The starting design was an antibody Fv set against ribosome hibernation promoting factor from Gammaproteobacteria. Every structure and every effect on binding described here was computed, and none was measured.

Target: MQLALSGHHVDITDSLREYTTTKFNKIKRHFDKVIDVHVILSVEKLEQKAEATIQLNGTRIFAEDTQENMYAAIDTLVDKLDRQVVKHKEKTSSHR

Starting design: VH: DVQLQESGPSLVKPSQTLSLTCSVTGDSIADDMWSWIRKFPGNRLEYMGFVIIGDVTHYNPSLKSRISITRDTSKNQYYLDLNSVTTEDTATYYCANDNEGYWGQGTLVTVSA VL: DIVLTQSPATLSVTPGNSVSLSCRASQSISTQLHWYQQKSHESPRLLIKYATQLESGIPSRFSGSGSGTDFTLSINSVETEDFGMYFCQQTYTPTFTFGGGTKLEIK

Co-folded model of the target and the binder:
């Protein structure tokens, strides 16, 4: 799994980068066929936004989440994407 | 399947350092989030802190001057050091994987003269 | 720190009856609330993650609800194996915190 992380109007500190990477590794453990992950962290007005696109074999999934702090936004984003990845995994297993 | 096992002394004297090891089997610790949590007499749980990729840590502010969490990925172990203990540090200590919600069995550490 | 207040502290129930356990946060934590069970001499076991999501391998008689500040763990038709301690945990912001627990015991 390759993860690209960028920030819009927010500095990506080492702590924030490593926290994001560690949380997204949960998805790799649940579905090892994830190819690429692109994560964008941004501050919009008074809110902390996390969004990501995951490249799977033959498809892409997307989620976003906005919270009052970035750690919560990242955690919720990862949960949303993990659930979508699991659904994708179940569909591809069923058609085999 | 990931399994966690705490090890270390069951008795520590006041003012000494409490040192515990969490041994992890079933997966590498290198890419995940690993924590220490303790349960006091009376069933109160306290999150002590975590360590993640790059040896980045977060410590509970109530413990920040006394706590250190480190890891050795070559041994697949991570560690707790708690300095200058008092009887208030008597608790059952757990290591845990935060992403999956798995905990070790816990080890009781008594701080007593 | 975010304080989680669990109530009641002790809940006595006859097996077969249903119960609800409360967890209240001192500020909004969105859905970042998880429920653990701990039986005597065992490690905590994750039951519910993100307020409502049943963990794999957990019986369907367990369910979670709530968001923001008020959260509930429900056990439909309590079984004898369900007696023990129940804790809620928030992961909205480090430092993560736990509630004081609810002891579920036989009436």
């Amino acid at each position: 799994m390759q993860l690209a992380l960028s920030g819009h109007h927010v500095d990506i500190t080492d702590s924030l980068r490593e926290y994001t990477t560690t949380k997204f590794n949960k998805i790799k453990r649940h579905f090892d066929k994830v190819i690429d992950v692109h994560v964008i962290l941004s501050v919009e007005k008074l809110e902390q936004k996390a969004e990501a696109t995951i490249q799977l074999n033959g498809t892409r999934i997307f989620a976003e989440d906005t919270q009052e702090n970035m750690y919560a936004a990242i955690d919720t984003l990862v949960d949303k994407l993990d659930r979508q990845v699991v659904k994708h995994k179940e569909k591809t297993s069923s058609h085999r | 399947d990931v399994q966690l096992q705490e090890s270390g002394p069951s008795l520590v004297k006041p003012s000494q350092t409490l040192s515990l090891t969490c041994s992890v089997t079933g997966d590498s610790i290198a890419d995940d989030m690993w924590s220490w949590i303790r349960k006091f007499p009376g069933n109160r749980l306290e999150y002590m802190g975590f360590v993640i990729i790059g040896d980045v840590t977060h410590y509970n502010p109530s413990l920040k001057s006394r706590i250190s969490i480190t890891r050795d990925t070559s041994k697949n172990q991570y560690y707790l050091d708690l300095n200058s203990v008092t009887t208030e540090d008597t608790a059952t200590y757990y290591c845990a994987n935060d992403n999956e919600g798995y905990w070790g069995q816990g080890t009781l550490v008594t701080v007593s003269a | 720190d975010i304080v989680l207040t669990q109530s009641p502290a002790t809940l006595s129930v006859t097996p077969g009856n249903s119960v609800s356990l409360s967890c209240r946060a001192s500020q909004s934590i969105s859905t970042q609330l998880h429920w653990y069970q701990q039986k005597s001499h065992e490690s905590p076991r994750l039951l519910i993650k993100y307020a409502t999501q049943l963990e794999s391998g957990i019986p369907s008689r367990f369910s979670g609800s709530g968001s923001g500040t008020d959260f509930t763990l429900s056990i439909n038709s309590v079984e004898t194996e369900d007696f023990g301690m129940y804790f809620c945990q928030q992961t909205y912001t480090p430092t993560f915190t736990f509630g004081g627990g609810t002891k579920l015991e036989i009436k």

Numbering is sequential along each chain, rather than by an antibody scheme. Binder residues are marked VH or VL, and unmarked residues belong to the target.

VH lay along one target helix, with CDR-H2 against the stretch from S15 to T22 and VH M33 and VH F50 beside Y19. Further along, CDR-H1 met N25 and R29, and CDR-H3 reached from T22 to H30. VL covered Q67, the loop at N69 and another helix, from Y71 to R83. This design served as the first lead.

## Design 1: VH N99L

VH N99, in CDR-H3, hydrogen-bonded to K23 and the T22 backbone and rested against K26. Predicted affinity after VH N99L stood far below that of the current lead. No reliable binding arrangement emerged. Leucine is close to asparagine in size but has no polar side-chain atoms, so the loss probably reflected missing hydrogen bonds.

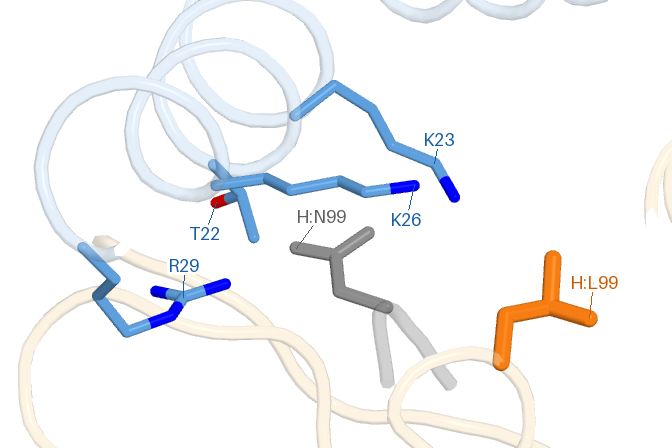
VH N99L laid onto the earlier pose near T22, K23, K26 and R29, with the old side chain gray, the new one orange and target residues blue. Here and below, any dashes link polar atoms that lie close in one sampled model; the text goes by what most predictions agree on, which may be fewer bonds.

## Design 2: VH I53H + VL T91K

VH I53, in CDR-H2, lay against E18, T21 and T22, while VL T91, in CDR-L3, only grazed D75. For the binder carrying both swaps, predicted association was disfavored relative to the current lead.

The histidine hydrogen-bonded to E18 but left both target threonines, and the lysine still hardly reached D75. VH E100 gained a salt bridge to K26, but VH M33 and VH F50 lost Y19, and VH D31 lost its backbone bond to N25. A looser fit along the helix may have outweighed the gains.

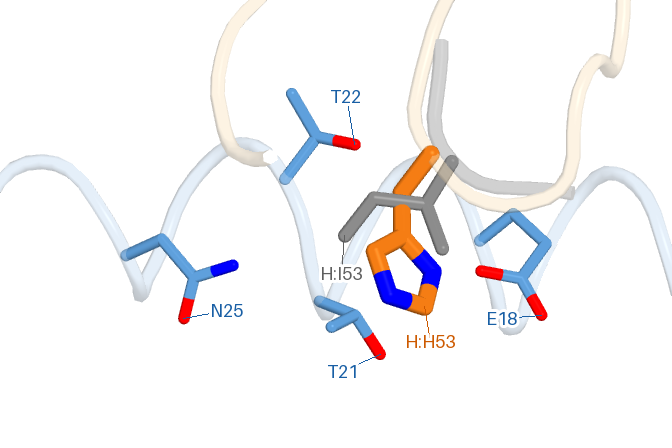
VH I53H with E18, T21, T22 and N25.

## Design 3: VH M33I + VL Q32L

VH M33, in CDR-H1, leaned on Y19, and VL Q32, in CDR-L1, hydrogen-bonded to T76. With VH M33I + VL Q32L on the binder, predicted binding went down against the current lead. The complex could not be placed with confidence. Either a stiffer, branched side chain beside Y19 or the removal of the amide facing T76 could have been responsible.

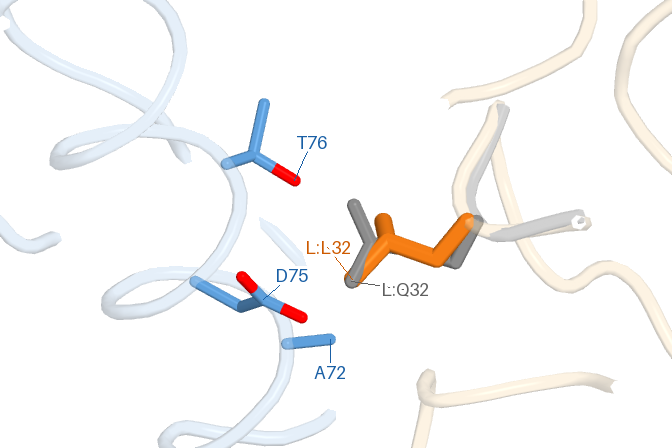
VL Q32L with A72, D75 and T76.

## Design 4: VL S30L + VL T91Y

VL S30, in CDR-L1, hydrogen-bonded to Q67, and VL T91 sat at the fringe of D75. The binder with these swaps was predicted to underperform the current lead by a wide margin. Its pose was too uncertain to interpret. Both swaps added bulk and one removed a hydrogen-bonding partner for Q67, so crowding and lost polarity were both plausible causes.

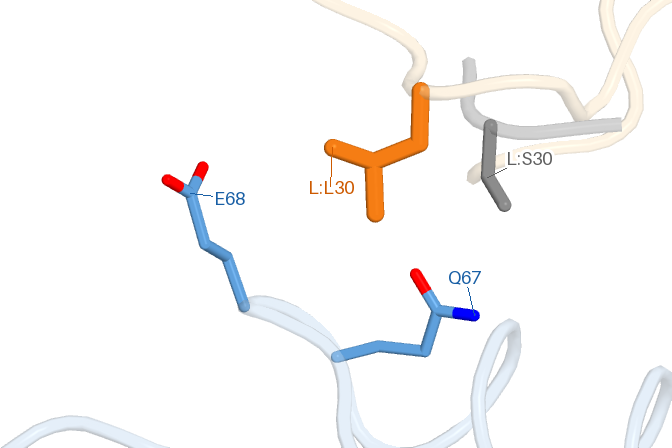
VL S30L with Q67 and E68.

## Design 5: VH D32G

VH D32, in CDR-H1, lay against R29 and formed a salt bridge with it. The VH D32G variant was predicted to be a much weaker binder than the current lead. It had no dependable pose. Glycine removed the charge partner of R29 and may also have loosened the loop.

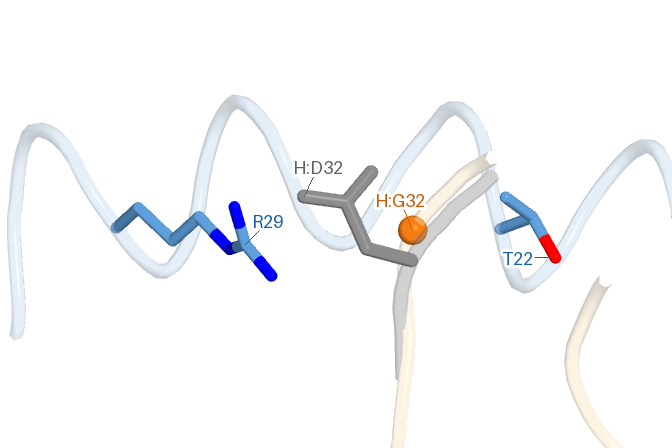
VH D32G with T22 and R29.

## Design 6: VH G54N

VH G54, in CDR-H2, made no lasting contact with the target. Predicted affinity after VH G54N stood above that of the current lead.

The asparagine rested against E18 and hydrogen-bonded to it, and VL Y92 picked up contact with Q67. Asparagine tolerates many of the backbone shapes that glycine adopts, so it may have added a contact without straining the loop. This design became the current lead.

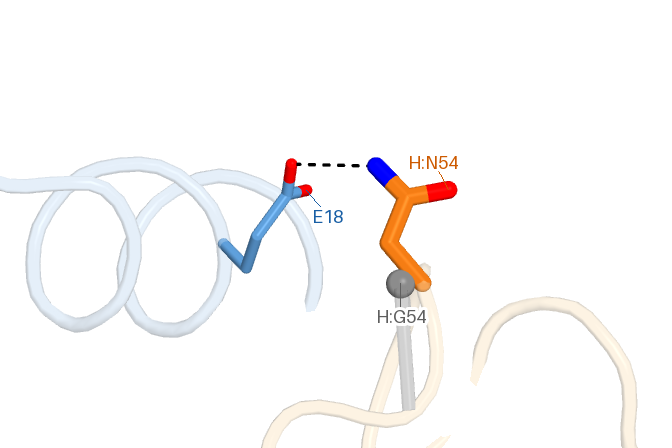
VH G54N with E18.

## Design 7: VH I53T + VL T31R

VH I53 offered only nonpolar contact to E18, T21 and T22, and VL T31, in CDR-L1, had no steady partner. For the binder carrying both swaps, predicted association was favored over the current lead.

VH T53 hydrogen-bonded to the side chain and backbone of E18, and to T22 through both its own side chain and backbone. Threonine keeps isoleucine's branching while adding a hydroxyl, which seemed to suit this polar patch. VL R31 sat near the like-charged R83, hardly an obvious benefit, although the swaps were never separated. Both were carried forward with VH N54 as the current lead.

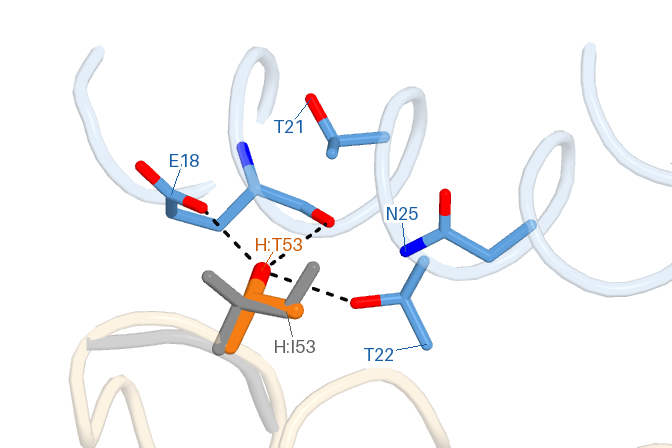
VH I53T with E18, T21, T22 and N25.

## Design 8: VL Q32Y

In the current lead, VL Q32 hydrogen-bonded to D75 and T76. With VL Q32Y on the binder, predicted binding fell sharply.

The tyrosine made hydrogen bonds to D65, Q67, T76 and the A72 backbone, but neither it nor VL Y50 held D75. VL R31 shifted from R83 to bond with D65 and T76, ending near the like-charged K80. The ring may have displaced VL from D75, a loss that the many new contacts apparently did not repay.

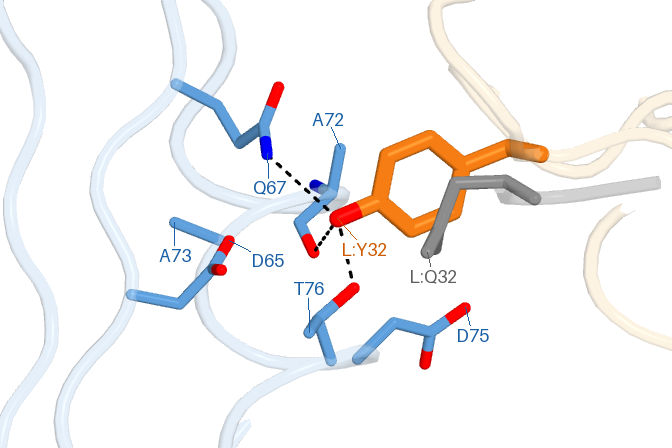
VL Q32Y with D65, Q67, A72, D75 and T76.

## Design 9: VL S30D + VL P94L

VL S30 hydrogen-bonded to Q67, and VL P94, in CDR-L3, sat against Y71. The binder with these swaps was predicted to underperform the current lead.

Both contacts survived, but the aspartate brought negative charge close to D65, and VL R31 moved away from R83. Repulsion from D65 or a floppier loop without its proline could have explained the decline.

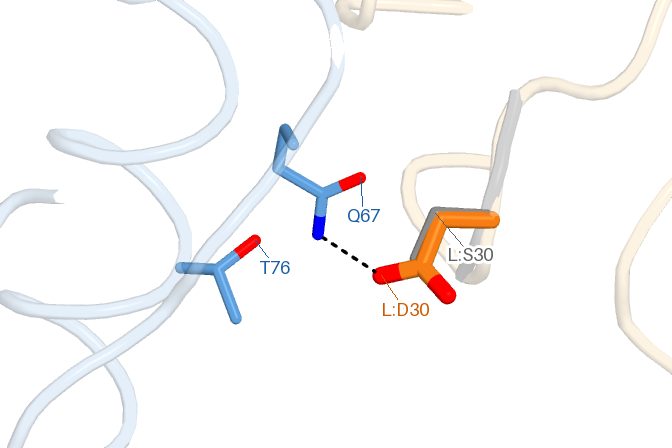
VL S30D with Q67 and T76.

## Design 10: VL Y92A

VL Y92, in CDR-L3, spread across Q67, N69 and A72 and hydrogen-bonded to the E68 backbone. The VL Y92A variant was predicted to be a far weaker binder than the current lead.

Alanine only brushed N69, Y71 and A72, and VH F50 lost Y19. The broad ring and its hydroxyl had probably steadied the Fv on this target loop, which a methyl group could not do.

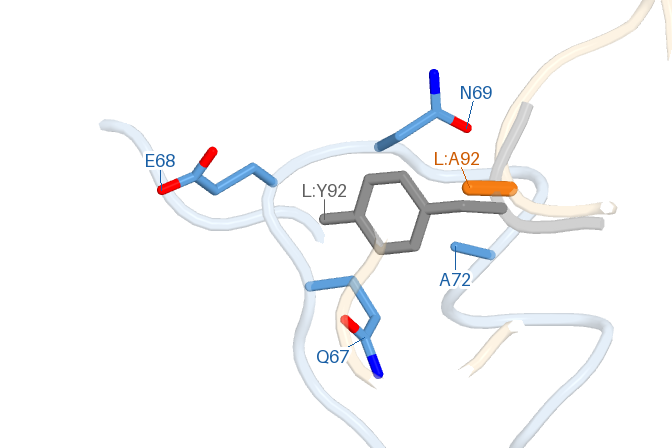
VL Y92A with Q67, E68, N69 and A72.

## Design 11: VL Y92D + VL T93V

VL Y92 covered the target loop, while its neighbor VL T93 hydrogen-bonded to N69. Predicted affinity after VL Y92D + VL T93V stood far below that of the current lead.

The aspartate scarcely met N69 and A72, and valine had no hydroxyl for N69. VL Y50 lost D75, although VL Q53 gained a hydrogen bond to R83. Given design 10, removing the ring may have been enough, leaving the valine's share unknown.

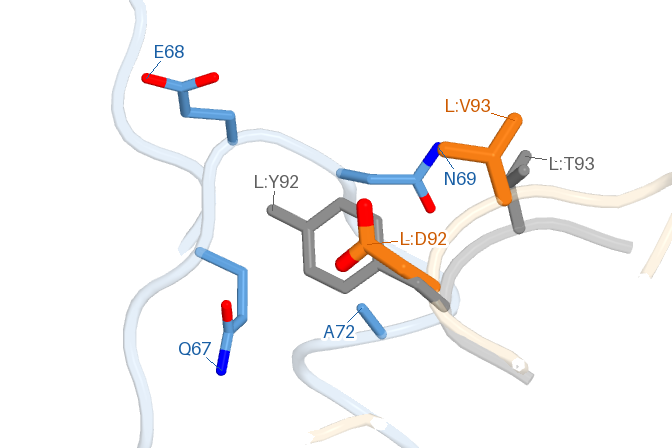
VL Y92D + VL T93V with Q67, E68, N69 and A72.

## Design 12: VH T53Q + VL T93Q

VH T53 hydrogen-bonded to E18 and T22, and VL T93 to N69. For the binder carrying both glutamines, predicted association was strongly disfavored relative to the current lead.

VH Q53 bonded to E18 and N25 and touched T21, but gave up T22 and the E18 backbone. VL Q93 made only glancing contact with N69. VH D31 gained a salt bridge to R29, yet the longer side chains seemed to overshoot partners that the threonines had reached.

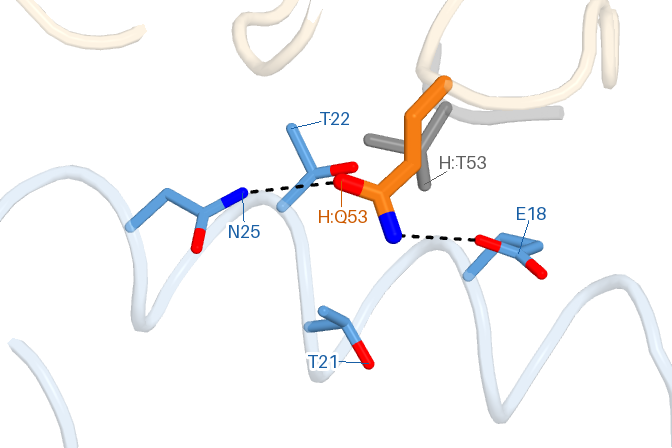
VH T53Q with E18, T21, T22 and N25.

## Design 13: VH I52D + VL Q32T

VH I52, in CDR-H2, nestled among E18, Y19 and T22, and VL Q32 bonded to D75 and T76. With VH I52D + VL Q32T on the binder, predicted binding dropped steeply against the current lead. No trustworthy pose was found. Aspartate would put an acid beside E18 in place of nonpolar contact, and threonine might be too short to span D75 and T76.

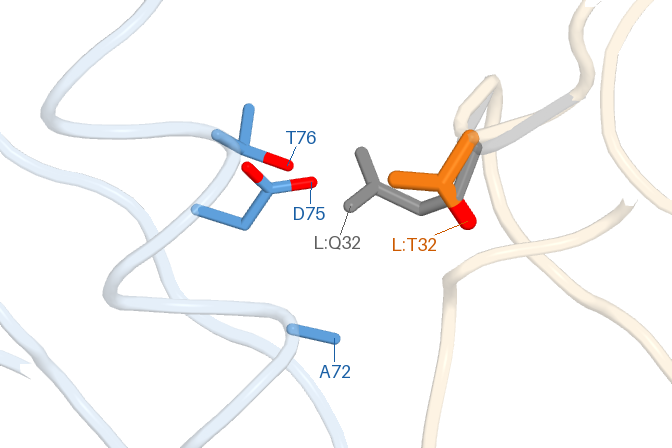
VL Q32T laid onto the earlier pose, with A72, D75 and T76.

## Design 14: VH N54Q

In the current lead, VH N54 rested against E18, though without its earlier hydrogen bond. The binder with VH N54Q was predicted to underperform that lead badly.

Glutamine found no steady partner, while VH E100 gained a salt bridge to R29. The contacts did not explain so large a drop. Possibly the loop needed a backbone shape that glycine and asparagine accept more readily.

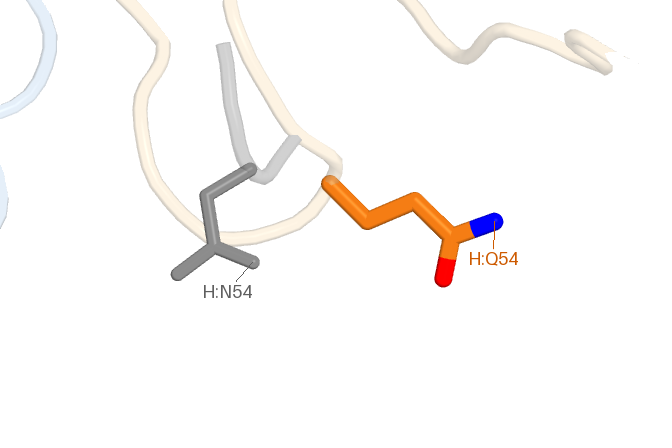
VH N54Q, with the old binder laid onto the new pose and no target residue near enough to draw.

## Design 15: VH T53A + VH G101F

VH T53 bonded to E18 and T22, whereas VH G101, in CDR-H3, had no regular target contact. The VH T53A + VH G101F variant was predicted to bind much more weakly than the current lead.

Alanine only skimmed E18 and T22, and phenylalanine found no lasting partner. Losing the hydroxyl was a likely cost, but replacing glycine could also have disturbed CDR-H3.

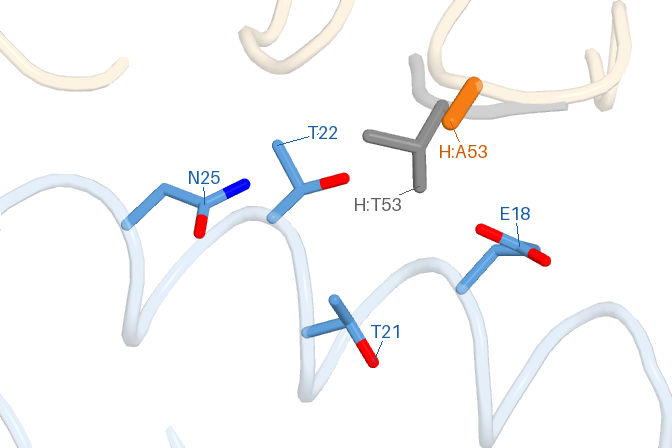
VH T53A with E18, T21, T22 and N25.

## Design 16: VH M33L

VH M33 lay against Y19. Predicted affinity after VH M33L stood far below that of the current lead.

Leucine still touched Y19, but VH N99 no longer rested against K26, and the hydrogen bonds from VH E100 to H30 and VL Y50 to D75 disappeared. As may have happened with isoleucine in design 3, branching perhaps shifted a fit that flexible methionine allowed.

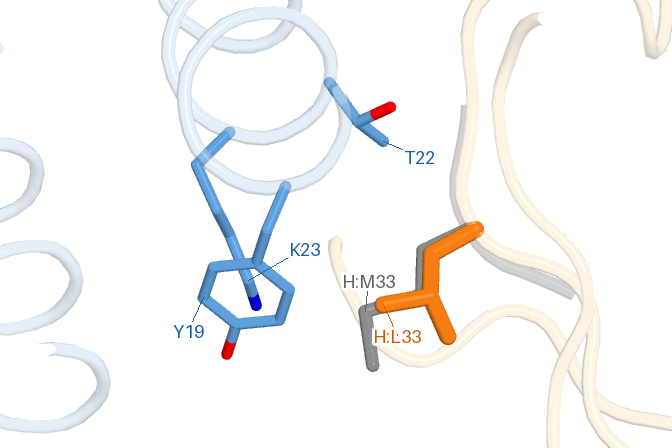
VH M33L with Y19, T22 and K23.

## Design 17: VH T53K + VH V56T

VH T53 bonded to E18 and T22, and VH V56, also in CDR-H2, contacted S15 and E18. For the binder carrying both swaps, predicted association was heavily disfavored relative to the current lead.

Lysine lay against E18 without forming a salt bridge, and the threonine's hydrogen bonds were gone. VH T56 kept only S15. Both changes appeared to thin the contact with the helix, despite lysine's complementary charge.

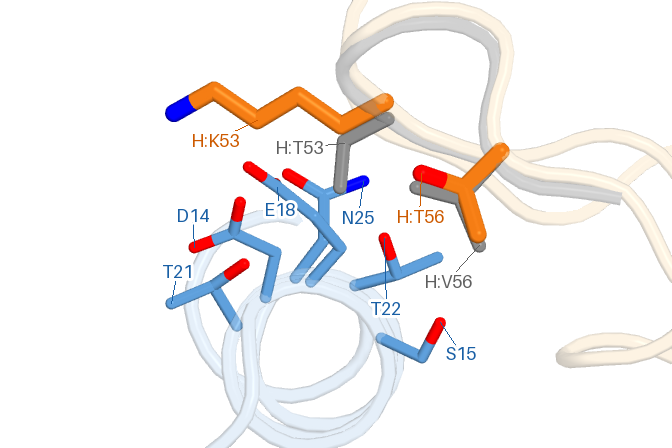
VH T53K + VH V56T with S15, E18, T21 and T22.

## The final design

Design 7 was the best overall, carrying VH I53T + VH G54N + VL T31R. It was predicted to bind far better than the start, with moderate confidence in the modelled interface.

Final design: VH: DVQLQESGPSLVKPSQTLSLTCSVTGDSIADDMWSWIRKFPGNRLEYMGFVITNDVTHYNPSLKSRISITRDTSKNQYYLDLNSVTTEDTATYYCANDNEGYWGQGTLVTVSA VL: DIVLTQSPATLSVTPGNSVSLSCRASQSISRQLHWYQQKSHESPRLLIKYATQLESGIPSRFSGSGSGTDFTLSINSVETEDFGMYFCQQTYTPTFTFGGGTKLEIK

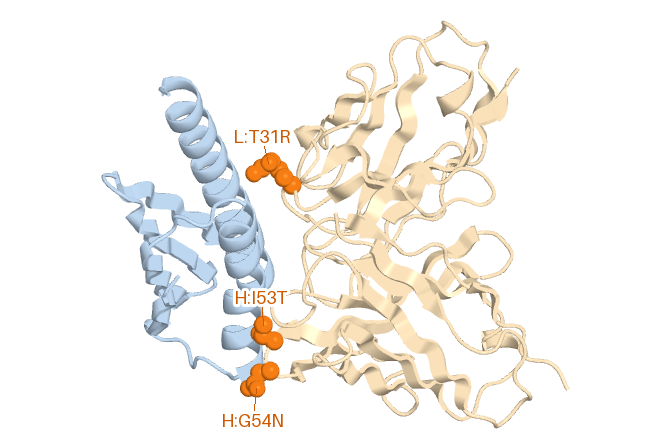
The whole final complex, with the target pale blue, the binder pale orange and side chains that differ from the start as orange spheres.

## What this target wants

Along the helix facing VH, the predictions favored short polar side chains near E18 and T22: asparagine at VH 54 and threonine at VH 53, though the latter position was only ever changed alongside another. They also favored unbranched VH M33 beside Y19, acidic VH D32 opposite R29, and the amide of VH N99 at T22 and K23. Nonpolar VH I52 and VH V56 completed this surface, on less direct evidence.

On the VL side, the predictions favored the aromatic VL Y92 across Q67 to A72, and VL Q32 bonding to D75 and T76, with VL Y50 also holding D75. The small hydroxyl side chains of VL S30 and VL T93 served Q67 and N69, but were tested only in paired swaps. Any benefit from VL R31 remained unresolved.

The predictions argued against stripping these polar groups, lengthening VH 53 or VH 54, branching VH 33, enlarging VL 32 or shrinking VL 92, and more tentatively against placing acids near E18 or D65. New contacts tended not to help predicted binding when established ones were lost in exchange.